# Mutating an antibody Fv against a Heyndrickxia coagulans HTH domain-containing protein

The target, an HTH domain-containing protein from Heyndrickxia coagulans: MYFDEGELKRIHYCLPFLSTGFSFIDSKERVRAIIEANLIGDYNLSYETLGKYANVPCDVLKAFCEGNDHIDVDHLMNICVNLLMLSFVLRPEL

The starting Fv, with heavy (HC) and light (LC) chains each numbered sequentially: VH: EVQLVESGPALVKPTQTLTLTCSFSGFSLSELRLSGSWIRQPPGKALEWLALIDEYRYSKYITYSSSLKTRLTISKDTSKSQVVLTMTNMDPVDTATYYCARTHINHLFIEIVLVLWGRGTLVTVSS VL: QPVLTQPPSASGTPGQRVTISCSGSSSNIGAFFVSWYQQVPGTAPKLLIYGDDERPSGVPDRFSGSKSATSASLAISGLQSEDEADYYCAAFDNSGGDQVVFGGGTKLTVL

Computed backbone of the complex, before any changes:
């Protein structure tokens, strides 16, 4: 398989993450920080947009971010899987 | 253009508490995620990171240098666009230039970047 | 003592290429991105490189970063007299709690 220069840079961004895995994403507080600070704060995304992307009702996502720990497990899984993947793909320029 | 200015006392006596304020200016009124760090540099010596705060919406992340953790408190006043550092029980070895920095944090990768630094303020600890 | 190890000094002549190394461990450089800062004497540090190899806006492309395993390197090509400064690497370290660690700095002299 052959990679061009842009594809090689994308693989480079993945290498540090692949070597540590998700070992640092095991708490709801960190997932909330990824959503609130990075996805909303850095990209000005809304709960409505993120809810549609993650297939989670907007009100459920907002309640989770506000600290509600009594979220249905299927919704929580959708939040974690889809929004962590979104954050993984996105990277702001500094 | 965003600018950072450190303010606080130039001279502190041993055992006193130091309070430093980092004021952010020139940023857009529409929104600027305000995350800050404090770093110090004793004269002629290397940079030493002290503390970081990233509070935005319903998220709060604060961390301190492990060796100084019991002496440090960092806080943020969004309405004043300020980040404040308090350091207790000052000693002459704490004499240094203290910098604040606007900080970028990616919470997925735990990437912390000191994007923009203030000019620094020299704090001398002496009787 | 700094957690990240840098040579205390480096030197080169104008037009040459100089590299500055930064050695860490699996708890910092091996797991997290490296950033580099330039400090001209008498001034505040300035961000040069983040994300191991990315340049922020305004940093010339003659500055480049790289990483292999637990070591990082800053390269400066086309060396100029204004590049004379102290250079610091930094990374996140989680071995003793969440914190940012710096190298001891490298004083670059342009001969």
């Amino acid at each position: 398989m052959y990679f061009d220069e842009g594809e090689l840079k994308r693989i480079h961004y993945c290498l540090p993450f692949l070597s540590t895995g998700f070992s640092f994403i095991d708490s709801k507080e960190r997932v909330r920080a990824i959503i609130e600070a990075n996805l909303i704060g850095d990209y000005n995304l809304s709960y409505e947009t993120l809810g549609k992307y993650a297939n989670v009702p907007c009100d459920v996502l907002k309640a989770f971010c506000e600290g509600n720990d009594h979220i249905d497990v299927d919704h929580l899984m959708n939040i974690c899987v889809n929004l962590l993947m979104l954050s993984f793909v996105l990277r702001p320029e500094l | 253009e965003v600018q950072l200015v450190e303010s606080g006392p130039a001279l502190v006596k041993p055992t006193q508490t130091l309070t430093l304020t980092c004021s952010f200016s020139g940023f857009s009124l529409s929104e600027l995620r305000l995350s800050g760090s404090w770093i110090r540099q004793p004269p002629g010596k290397a940079l030493e990171w002290l503390a970081l705060i990233d509070e935005y919406r319903y998220s709060k992340y604060i961390t301190y240098s492990s060796s100084l953790k019991t002496r440090l408190t960092i806080s943020k006043d969004t309405s004043k666009s300020q980040v404040v550092l308090t350091m207790t029980n000052m000693d002459p070895v704490d004499t240094a230039t203290y910098y604040c920095a606007r900080t970028h944090i990616n919470h997925l990768f735990i990437e912390i970047v000191l994007v923009l630094w203030g000019r620094g303020t020299l704090v001398t600890v002496s009787s | 003592q700094p957690v990240l190890t840098q040579p205390p000094s480096a030197s080169g002549t104008p037009g040459q290429r100089v590299t500055i190394s930064c050695s860490g461990s699996s708890s910092n450089i091996g797991a997290f991105f490296v950033s580099w800062y330039q400090q001209v004497p008498g001034t505040a540090p300035k961000l040069l490189i983040y994300g191991d190899d990315e340049r922020p806006s305004g940093v010339p492309d003659r500055f480049s970063g790289s990483k292999s395993a637990t070591s990082a390197s800053l390269a400066i090509s086309g060396l100029q007299s204004e590049d004379e400064a102290d250079y610091y690497c930094a990374a996140f370290d989680n071995s003793g709690g969440d914190q940012v660690v710096f190298g001891g700095g490298t004083k670059l002299t342009v001969l």

All structures and binding changes here came from a model's prediction and scoring of each variant's interface, not from measurement.

## Round 1

Phenylalanine in place of HC Tyr56, with arginine in place of LC Gly51, was predicted to be neutral, so the starting design remained the baseline. The CDR-H2 ring still lay against target Gly41 and added Ala37, suggesting that its hydroxyl was dispensable. The arginine gained hydrogen bonds but approached the like-charged target Arg91, which lost its salt bridge to HC Glu111.

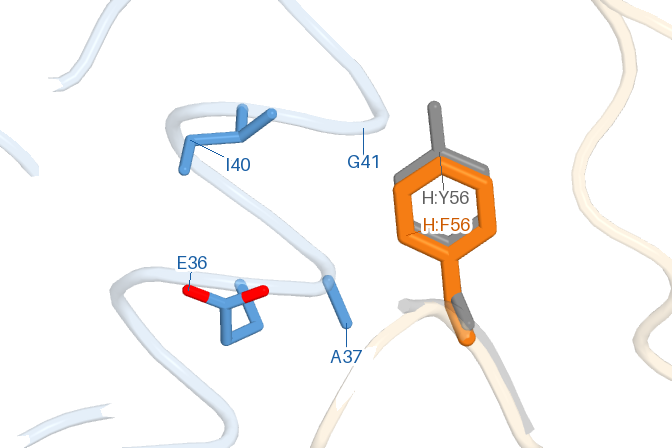
Phenylalanine (orange) in place of HC Tyr56 (gray), with target Glu36, Ala37, Ile40 and Gly41 (blue). Here and below, any dashes link polar atoms that lie close in one sampled model; a bond that most other predictions lack is treated as absent in the text.

## Round 2

Histidine in place of HC Tyr58 and arginine in place of HC His104 scored level with the baseline and were not kept. The histidine preserved the packing against target Glu36, Cys65 and Glu66. The arginine formed a salt bridge with target Asp42, perhaps offset by the loss of one between HC Arg57 and target Glu36.

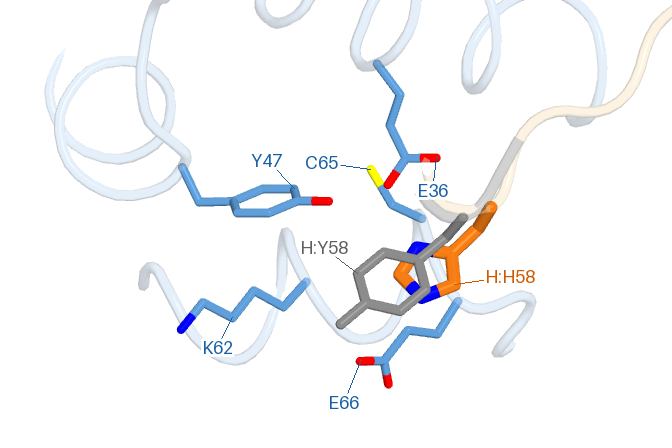
Histidine in place of HC Tyr58, with target Glu36, Cys65 and Glu66.

## Round 3

Glycine in place of HC Arg57 and threonine in place of HC Phe109 left predicted binding about the same, and the baseline stood. The arginine's salt bridge to target Glu36 disappeared, as did the ring's packing against target Phe17 and Phe88. Either these mattered little, or new contacts from HC Tyr61 to target Phe22 and Ile25 compensated.

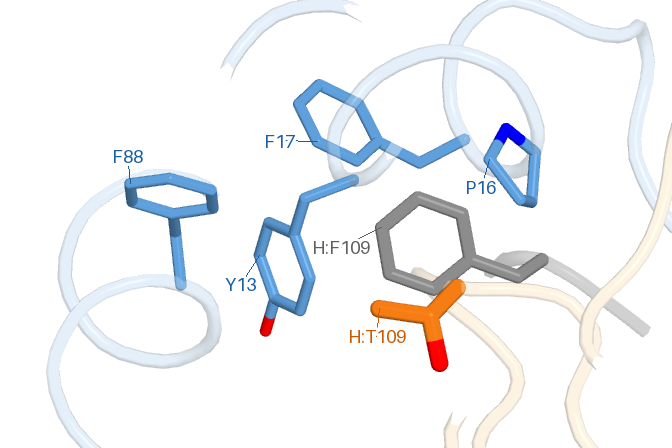
Threonine in place of HC Phe109, with target Tyr13, Phe17 and Phe88.

## Round 4

On the HC, tryptophan in place of Arg57, tyrosine in place of Ser59, glycine in place of Phe109 and phenylalanine in place of Val113 scored far below the baseline and were discarded. The original residues had touched target Glu36, Ala33, Phe88 and Leu94, among others. This variant could not be placed reliably on the target, leaving no new contacts to interpret.

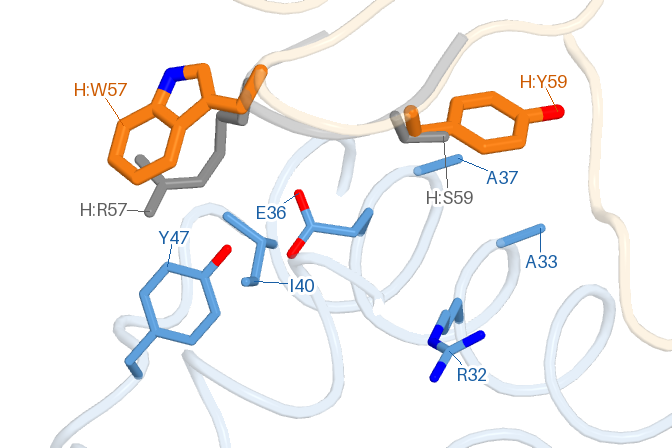
Tyrosine in place of HC Ser59 and tryptophan in place of HC Arg57, with target Ala33, Glu36 and Ile40.

## Round 5

Serine in place of HC Asp54 and lysine in place of LC Asn94 were predicted to be neutral and were set aside. Both original residues had only grazed the target. The serine made no lasting contact, while the CDR-L3 lysine hydrogen-bonded to the backbone of target Gly21 without evident benefit.

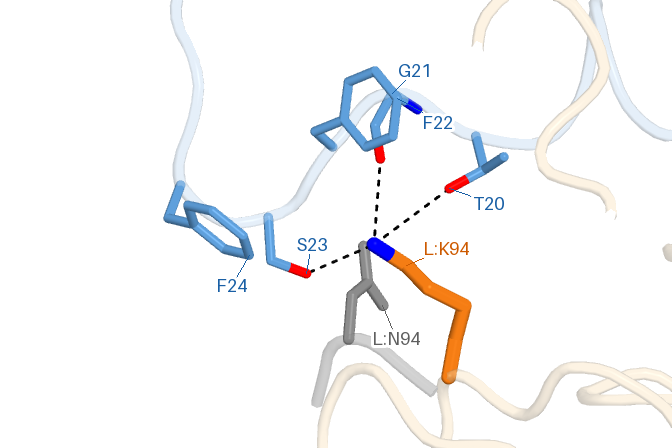
Lysine in place of LC Asn94, with target Gly21, Phe22 and Phe24.

## Round 6

Phenylalanine in place of HC Ser59, arginine in place of HC Ile105, leucine in place of HC Ile110 and threonine in place of LC Gly30 were predicted to impair binding and were dropped. The phenylalanine added packing against target Ala37, the leucine reached target Phe24, and HC position 105 kept its backbone hydrogen bond to target Asn38. HC Tyr58, however, stopped packing against target Glu36, so bulk at the neighbouring position may have disturbed CDR-H2.

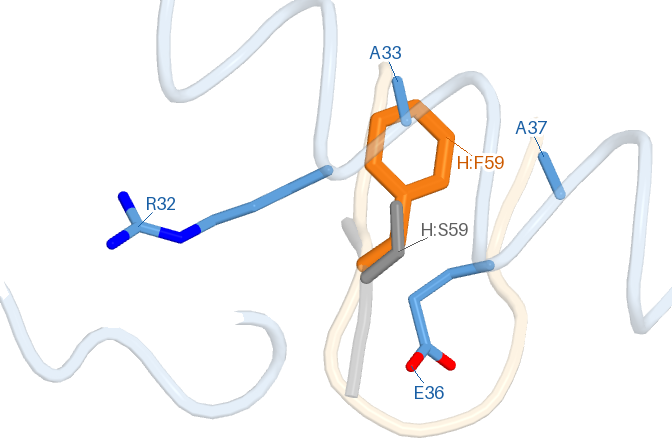
Phenylalanine in place of HC Ser59, with target Ala33, Glu36 and Ala37.

## Round 7

With aspartate in place of HC His104, tyrosine in place of HC Ile105, phenylalanine in place of HC Leu108 and tryptophan in place of LC Ser57, the Fv was predicted to bind more weakly, and the baseline held. The aspartate gave up the histidine's contact with target Leu94 and sat near target Asp42, making repulsion a plausible contributor. The phenylalanine retained the leucine's contacts and added target Leu84.

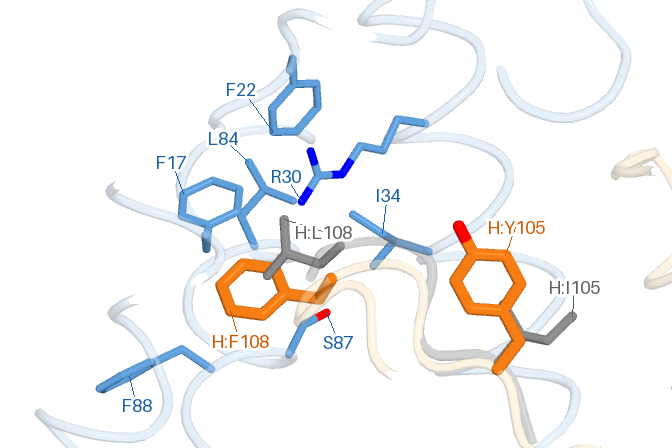
Phenylalanine in place of HC Leu108 and tyrosine in place of HC Ile105, with target Phe17, Ile34 and Phe88.

## Round 8

Arginine in place of LC Phe33 and methionine in place of LC Tyr50 were expected to leave affinity much the same and were not adopted. The arginine traded packing against target Tyr13 and Pro16 for a position near target Arg91, while the framework methionine kept contact with target Leu94 without the tyrosine's hydrogen bond. A new salt bridge from LC Glu54 to target Arg91 may have balanced this.

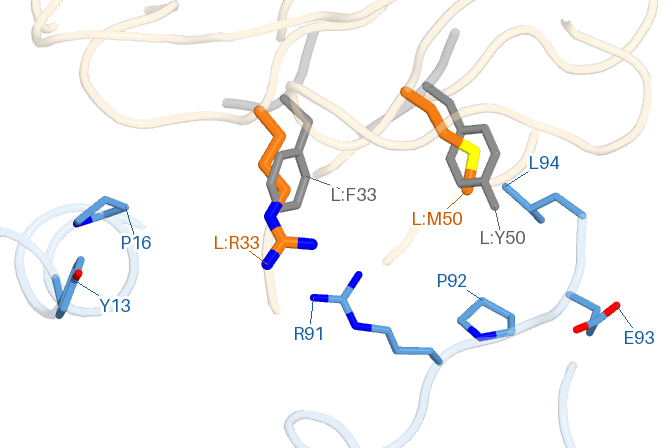
Arginine in place of LC Phe33 and methionine in place of LC Tyr50, with target Tyr13, Arg91 and Leu94.

## Round 9

Phenylalanine in place of HC His107, tyrosine in place of HC Phe109, alanine in place of HC Val113 and glycine in place of LC Asn94 scored alongside the baseline, which was retained. HC position 107 still bonded to target Arg30 and Asn38 through its backbone, which may explain its tolerance of another ring. The tyrosine exchanged packing against target Phe17 for a hydrogen bond to the target Phe88 backbone, and the alanine scarcely reached target Leu94.

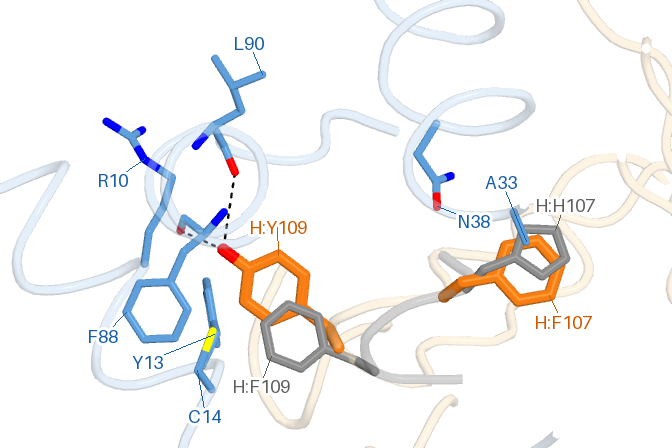
Phenylalanine in place of HC His107 and tyrosine in place of HC Phe109, with target Ala33, Asn38 and Phe88.

## Round 10

Isoleucine in place of HC Arg57, tyrosine in place of HC His104, phenylalanine in place of HC Ile105 and tyrosine in place of LC Phe32 were predicted to improve binding and became the baseline. HC Tyr104 covered target Pro92 as well as Leu94, a nonpolar surface suited to a larger ring. CDR-H2 lost its salt bridge to target Glu36, but the backbone of HC residues 57 to 59 now hydrogen-bonded to that glutamate. HC Phe105 kept the backbone bond to target Asn38, and the LC ring moved from target Phe24 to Thr20. No single mutation could be credited.

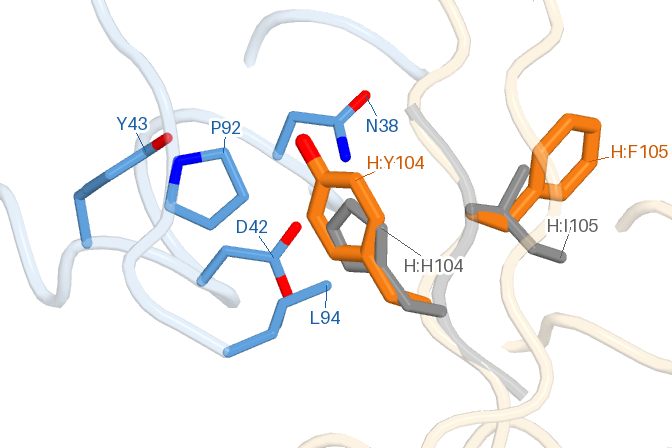
Tyrosine in place of HC His104 and phenylalanine in place of HC Ile105, with target Asn38, Pro92 and Leu94.

## Round 11

Proline in place of HC Tyr104 and phenylalanine in place of LC Gly30 were predicted to be deleterious and were rejected. The proline touched target Leu94 but no longer Pro92, and the phenylalanine lost the glycine's backbone hydrogen bond to target Ser19. Both mutations also restricted backbone geometry, so either could have distorted its loop.

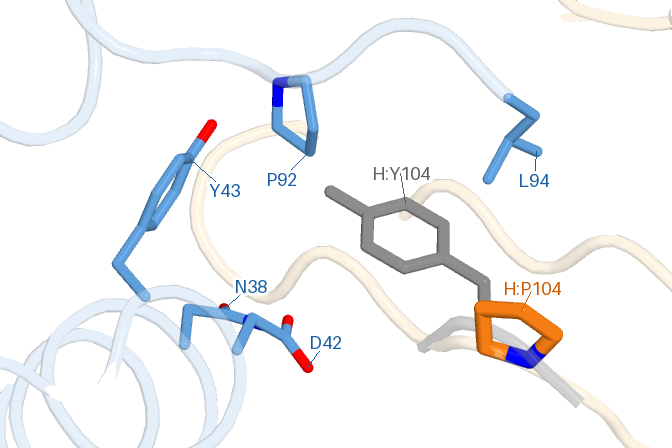
Proline in place of HC Tyr104, with target Asp42, Pro92 and Leu94.

## Round 12

Isoleucine in place of HC Leu108, arginine in place of HC Phe109, proline in place of HC Val115 and tryptophan in place of LC Phe33 were expected to reduce affinity sharply and went no further. HC positions 108 and 109 both lost target Phe17 and Phe88, the proline lost target Leu94, and the salt bridges to target Arg91 broke. Uncovering that much hydrophobic surface probably outweighed the tryptophan's added contact with target His12.

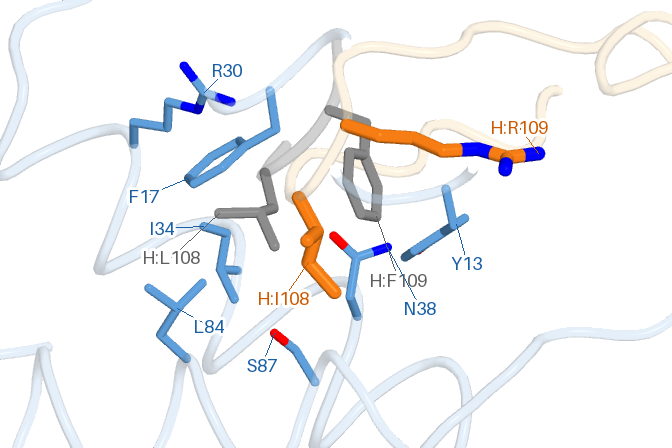
Isoleucine in place of HC Leu108 and arginine in place of HC Phe109, with target Tyr13, Phe17 and Ile34.

## Round 13

With methionine in place of HC Ile110 and aspartate in place of LC Asn94, the Fv was predicted to bind more tightly, and both mutations entered the baseline. The methionine lay against target Arg30 as the isoleucine had, and LC position 94 made no persistent contact before or after. The contacts did not explain the gain.

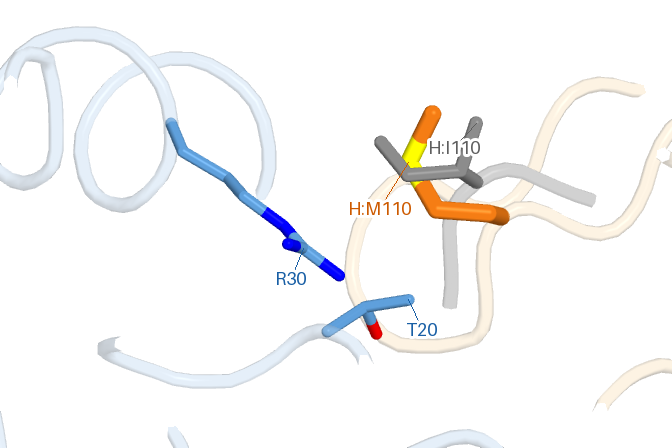
Methionine in place of HC Ile110, with target Thr20 and Arg30.

## Round 14

Aspartate in place of HC Tyr56, phenylalanine in place of HC Tyr104, methionine in place of HC Leu108 and glutamate in place of LC Tyr32 scored far below the baseline and were abandoned. Both CDR-H3 replacements kept the earlier contacts. The aspartate bonded to the target Ala37 backbone but lost the ring's packing, and HC residues 57 to 59 lost their backbone bonds to target Glu36. That suggested CDR-H2 as the main site of damage.

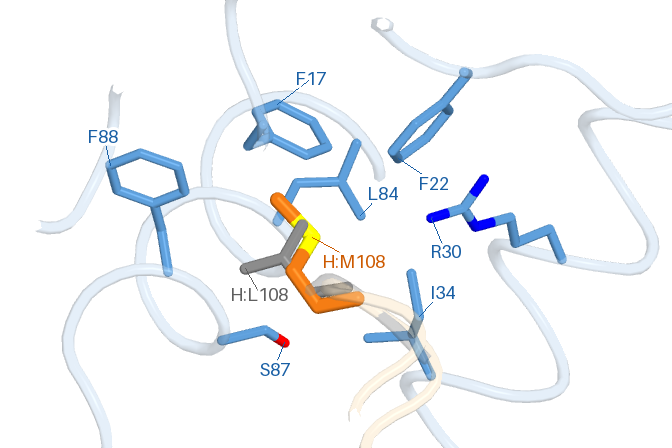
Methionine in place of HC Leu108, with target Phe17, Ile34, Leu84 and Phe88.

## Round 15

Aspartate in place of HC Tyr58, leucine in place of HC Tyr104, methionine in place of HC Phe109 and tyrosine in place of LC Ser57 were predicted to impair binding, leaving the baseline unchanged. Where HC Tyr58 had hydrogen-bonded to target Glu66, a carboxylate now sat near target Glu36 and Glu66, probably repelling both. The leucine also lost target Asp42 and Pro92, although the other two replacements added packing.

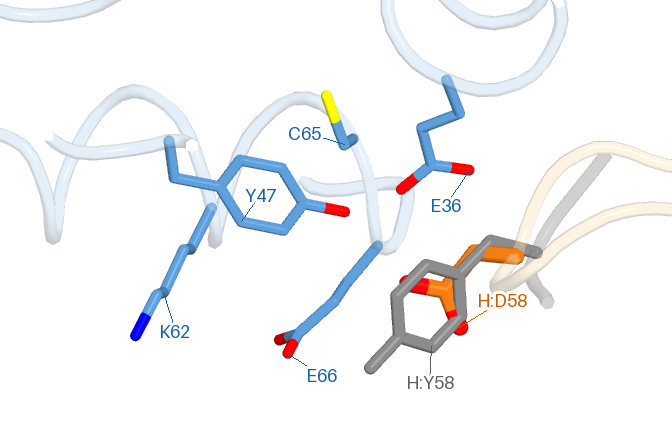
Aspartate in place of HC Tyr58, with target Glu36, Lys62 and Glu66.

## Round 16

On the HC, glutamate in place of Asp54, alanine in place of Tyr56, valine in place of Ile57 and tryptophan in place of Tyr58 scored below the baseline and were not kept. The alanine fell short of target Ala37 and Gly41. The tryptophan packed much as the tyrosine had, but lacked its hydrogen bonds to target Glu36 and Glu66, and the valine lost a backbone bond to target Glu36. Any of these losses could have contributed.

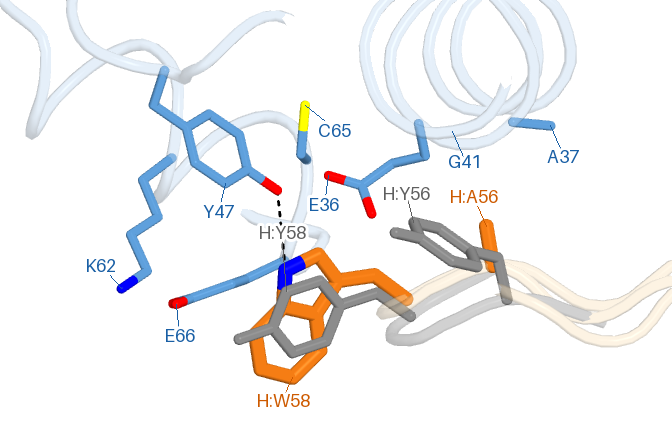
Tryptophan in place of HC Tyr58 and alanine in place of HC Tyr56, with target Glu36, Ala37 and Glu66.

## Round 17

With serine in place of HC Tyr56, glycine in place of HC Asn106, arginine in place of LC Tyr32 and tyrosine in place of LC Ser57, the Fv was predicted to bind far more weakly, and the baseline stood. The serine only brushed target Glu36 and Ala37, and HC Ile57 and Tyr58 lost their backbone bonds to that glutamate. Contacts at the other mutated positions changed little, suggesting that the HC Tyr56 ring had helped seat CDR-H2, though glycine might also have loosened CDR-H3.

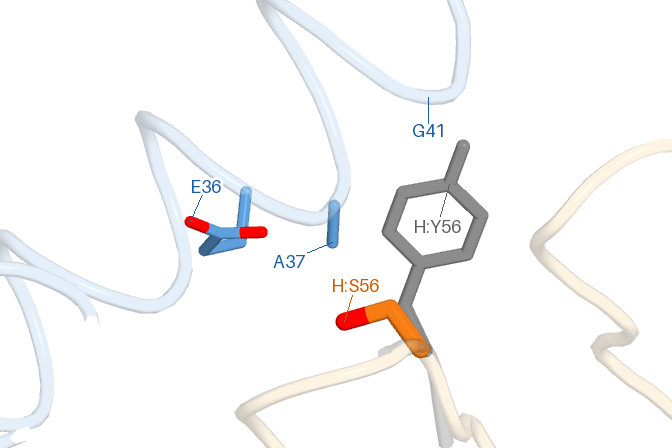
Serine in place of HC Tyr56, with target Glu36, Ala37 and Gly41.

## What the predictions favoured

The best design came from round 13 and carried HC Ile57, Tyr104, Phe105 and Met110 with LC Tyr32 and Asp94. It scored far above the starting Fv, with moderate confidence in its modelled interface.

Its sequence: VH: EVQLVESGPALVKPTQTLTLTCSFSGFSLSELRLSGSWIRQPPGKALEWLALIDEYIYSKYITYSSSLKTRLTISKDTSKSQVVLTMTNMDPVDTATYYCARTYFNHLFMEIVLVLWGRGTLVTVSS VL: QPVLTQPPSASGTPGQRVTISCSGSSSNIGAYFVSWYQQVPGTAPKLLIYGDDERPSGVPDRFSGSKSATSASLAISGLQSEDEADYYCAAFDDSGGDQVVFGGGTKLTVL

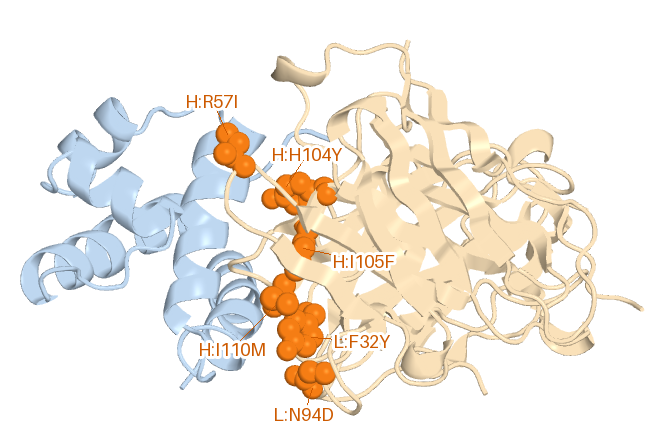
The whole final complex, with the target pale blue, the binder pale orange and side chains that differ from the start as orange spheres.

Because mutations always came in groups, preferences at single positions remained inferences. In CDR-H2, the predictions favoured an aromatic ring at HC 56 over target Ala37 and Gly41, tyrosine or histidine at HC 58 beside target Glu66, and a small serine at HC 59, with the loop's backbone bonded to target Glu36.

In CDR-H3, they favoured tyrosine at HC 104 against target Pro92 and Leu94, and leucine at HC 108 among target Phe17, Ile34 and Phe88. Backbone bonds held target Arg30 and Asn38, HC Met110 lay against that arginine, and acidic binder residues paired with target Arg91 and Lys9.

The mutations to avoid, all found only in lower-scoring designs, were aspartate at HC 56, 58 or 104 near the target's carboxylates, small residues at HC 56, aromatics at HC 59 or LC 57, and each tested replacement of HC Leu108 or LC Gly30.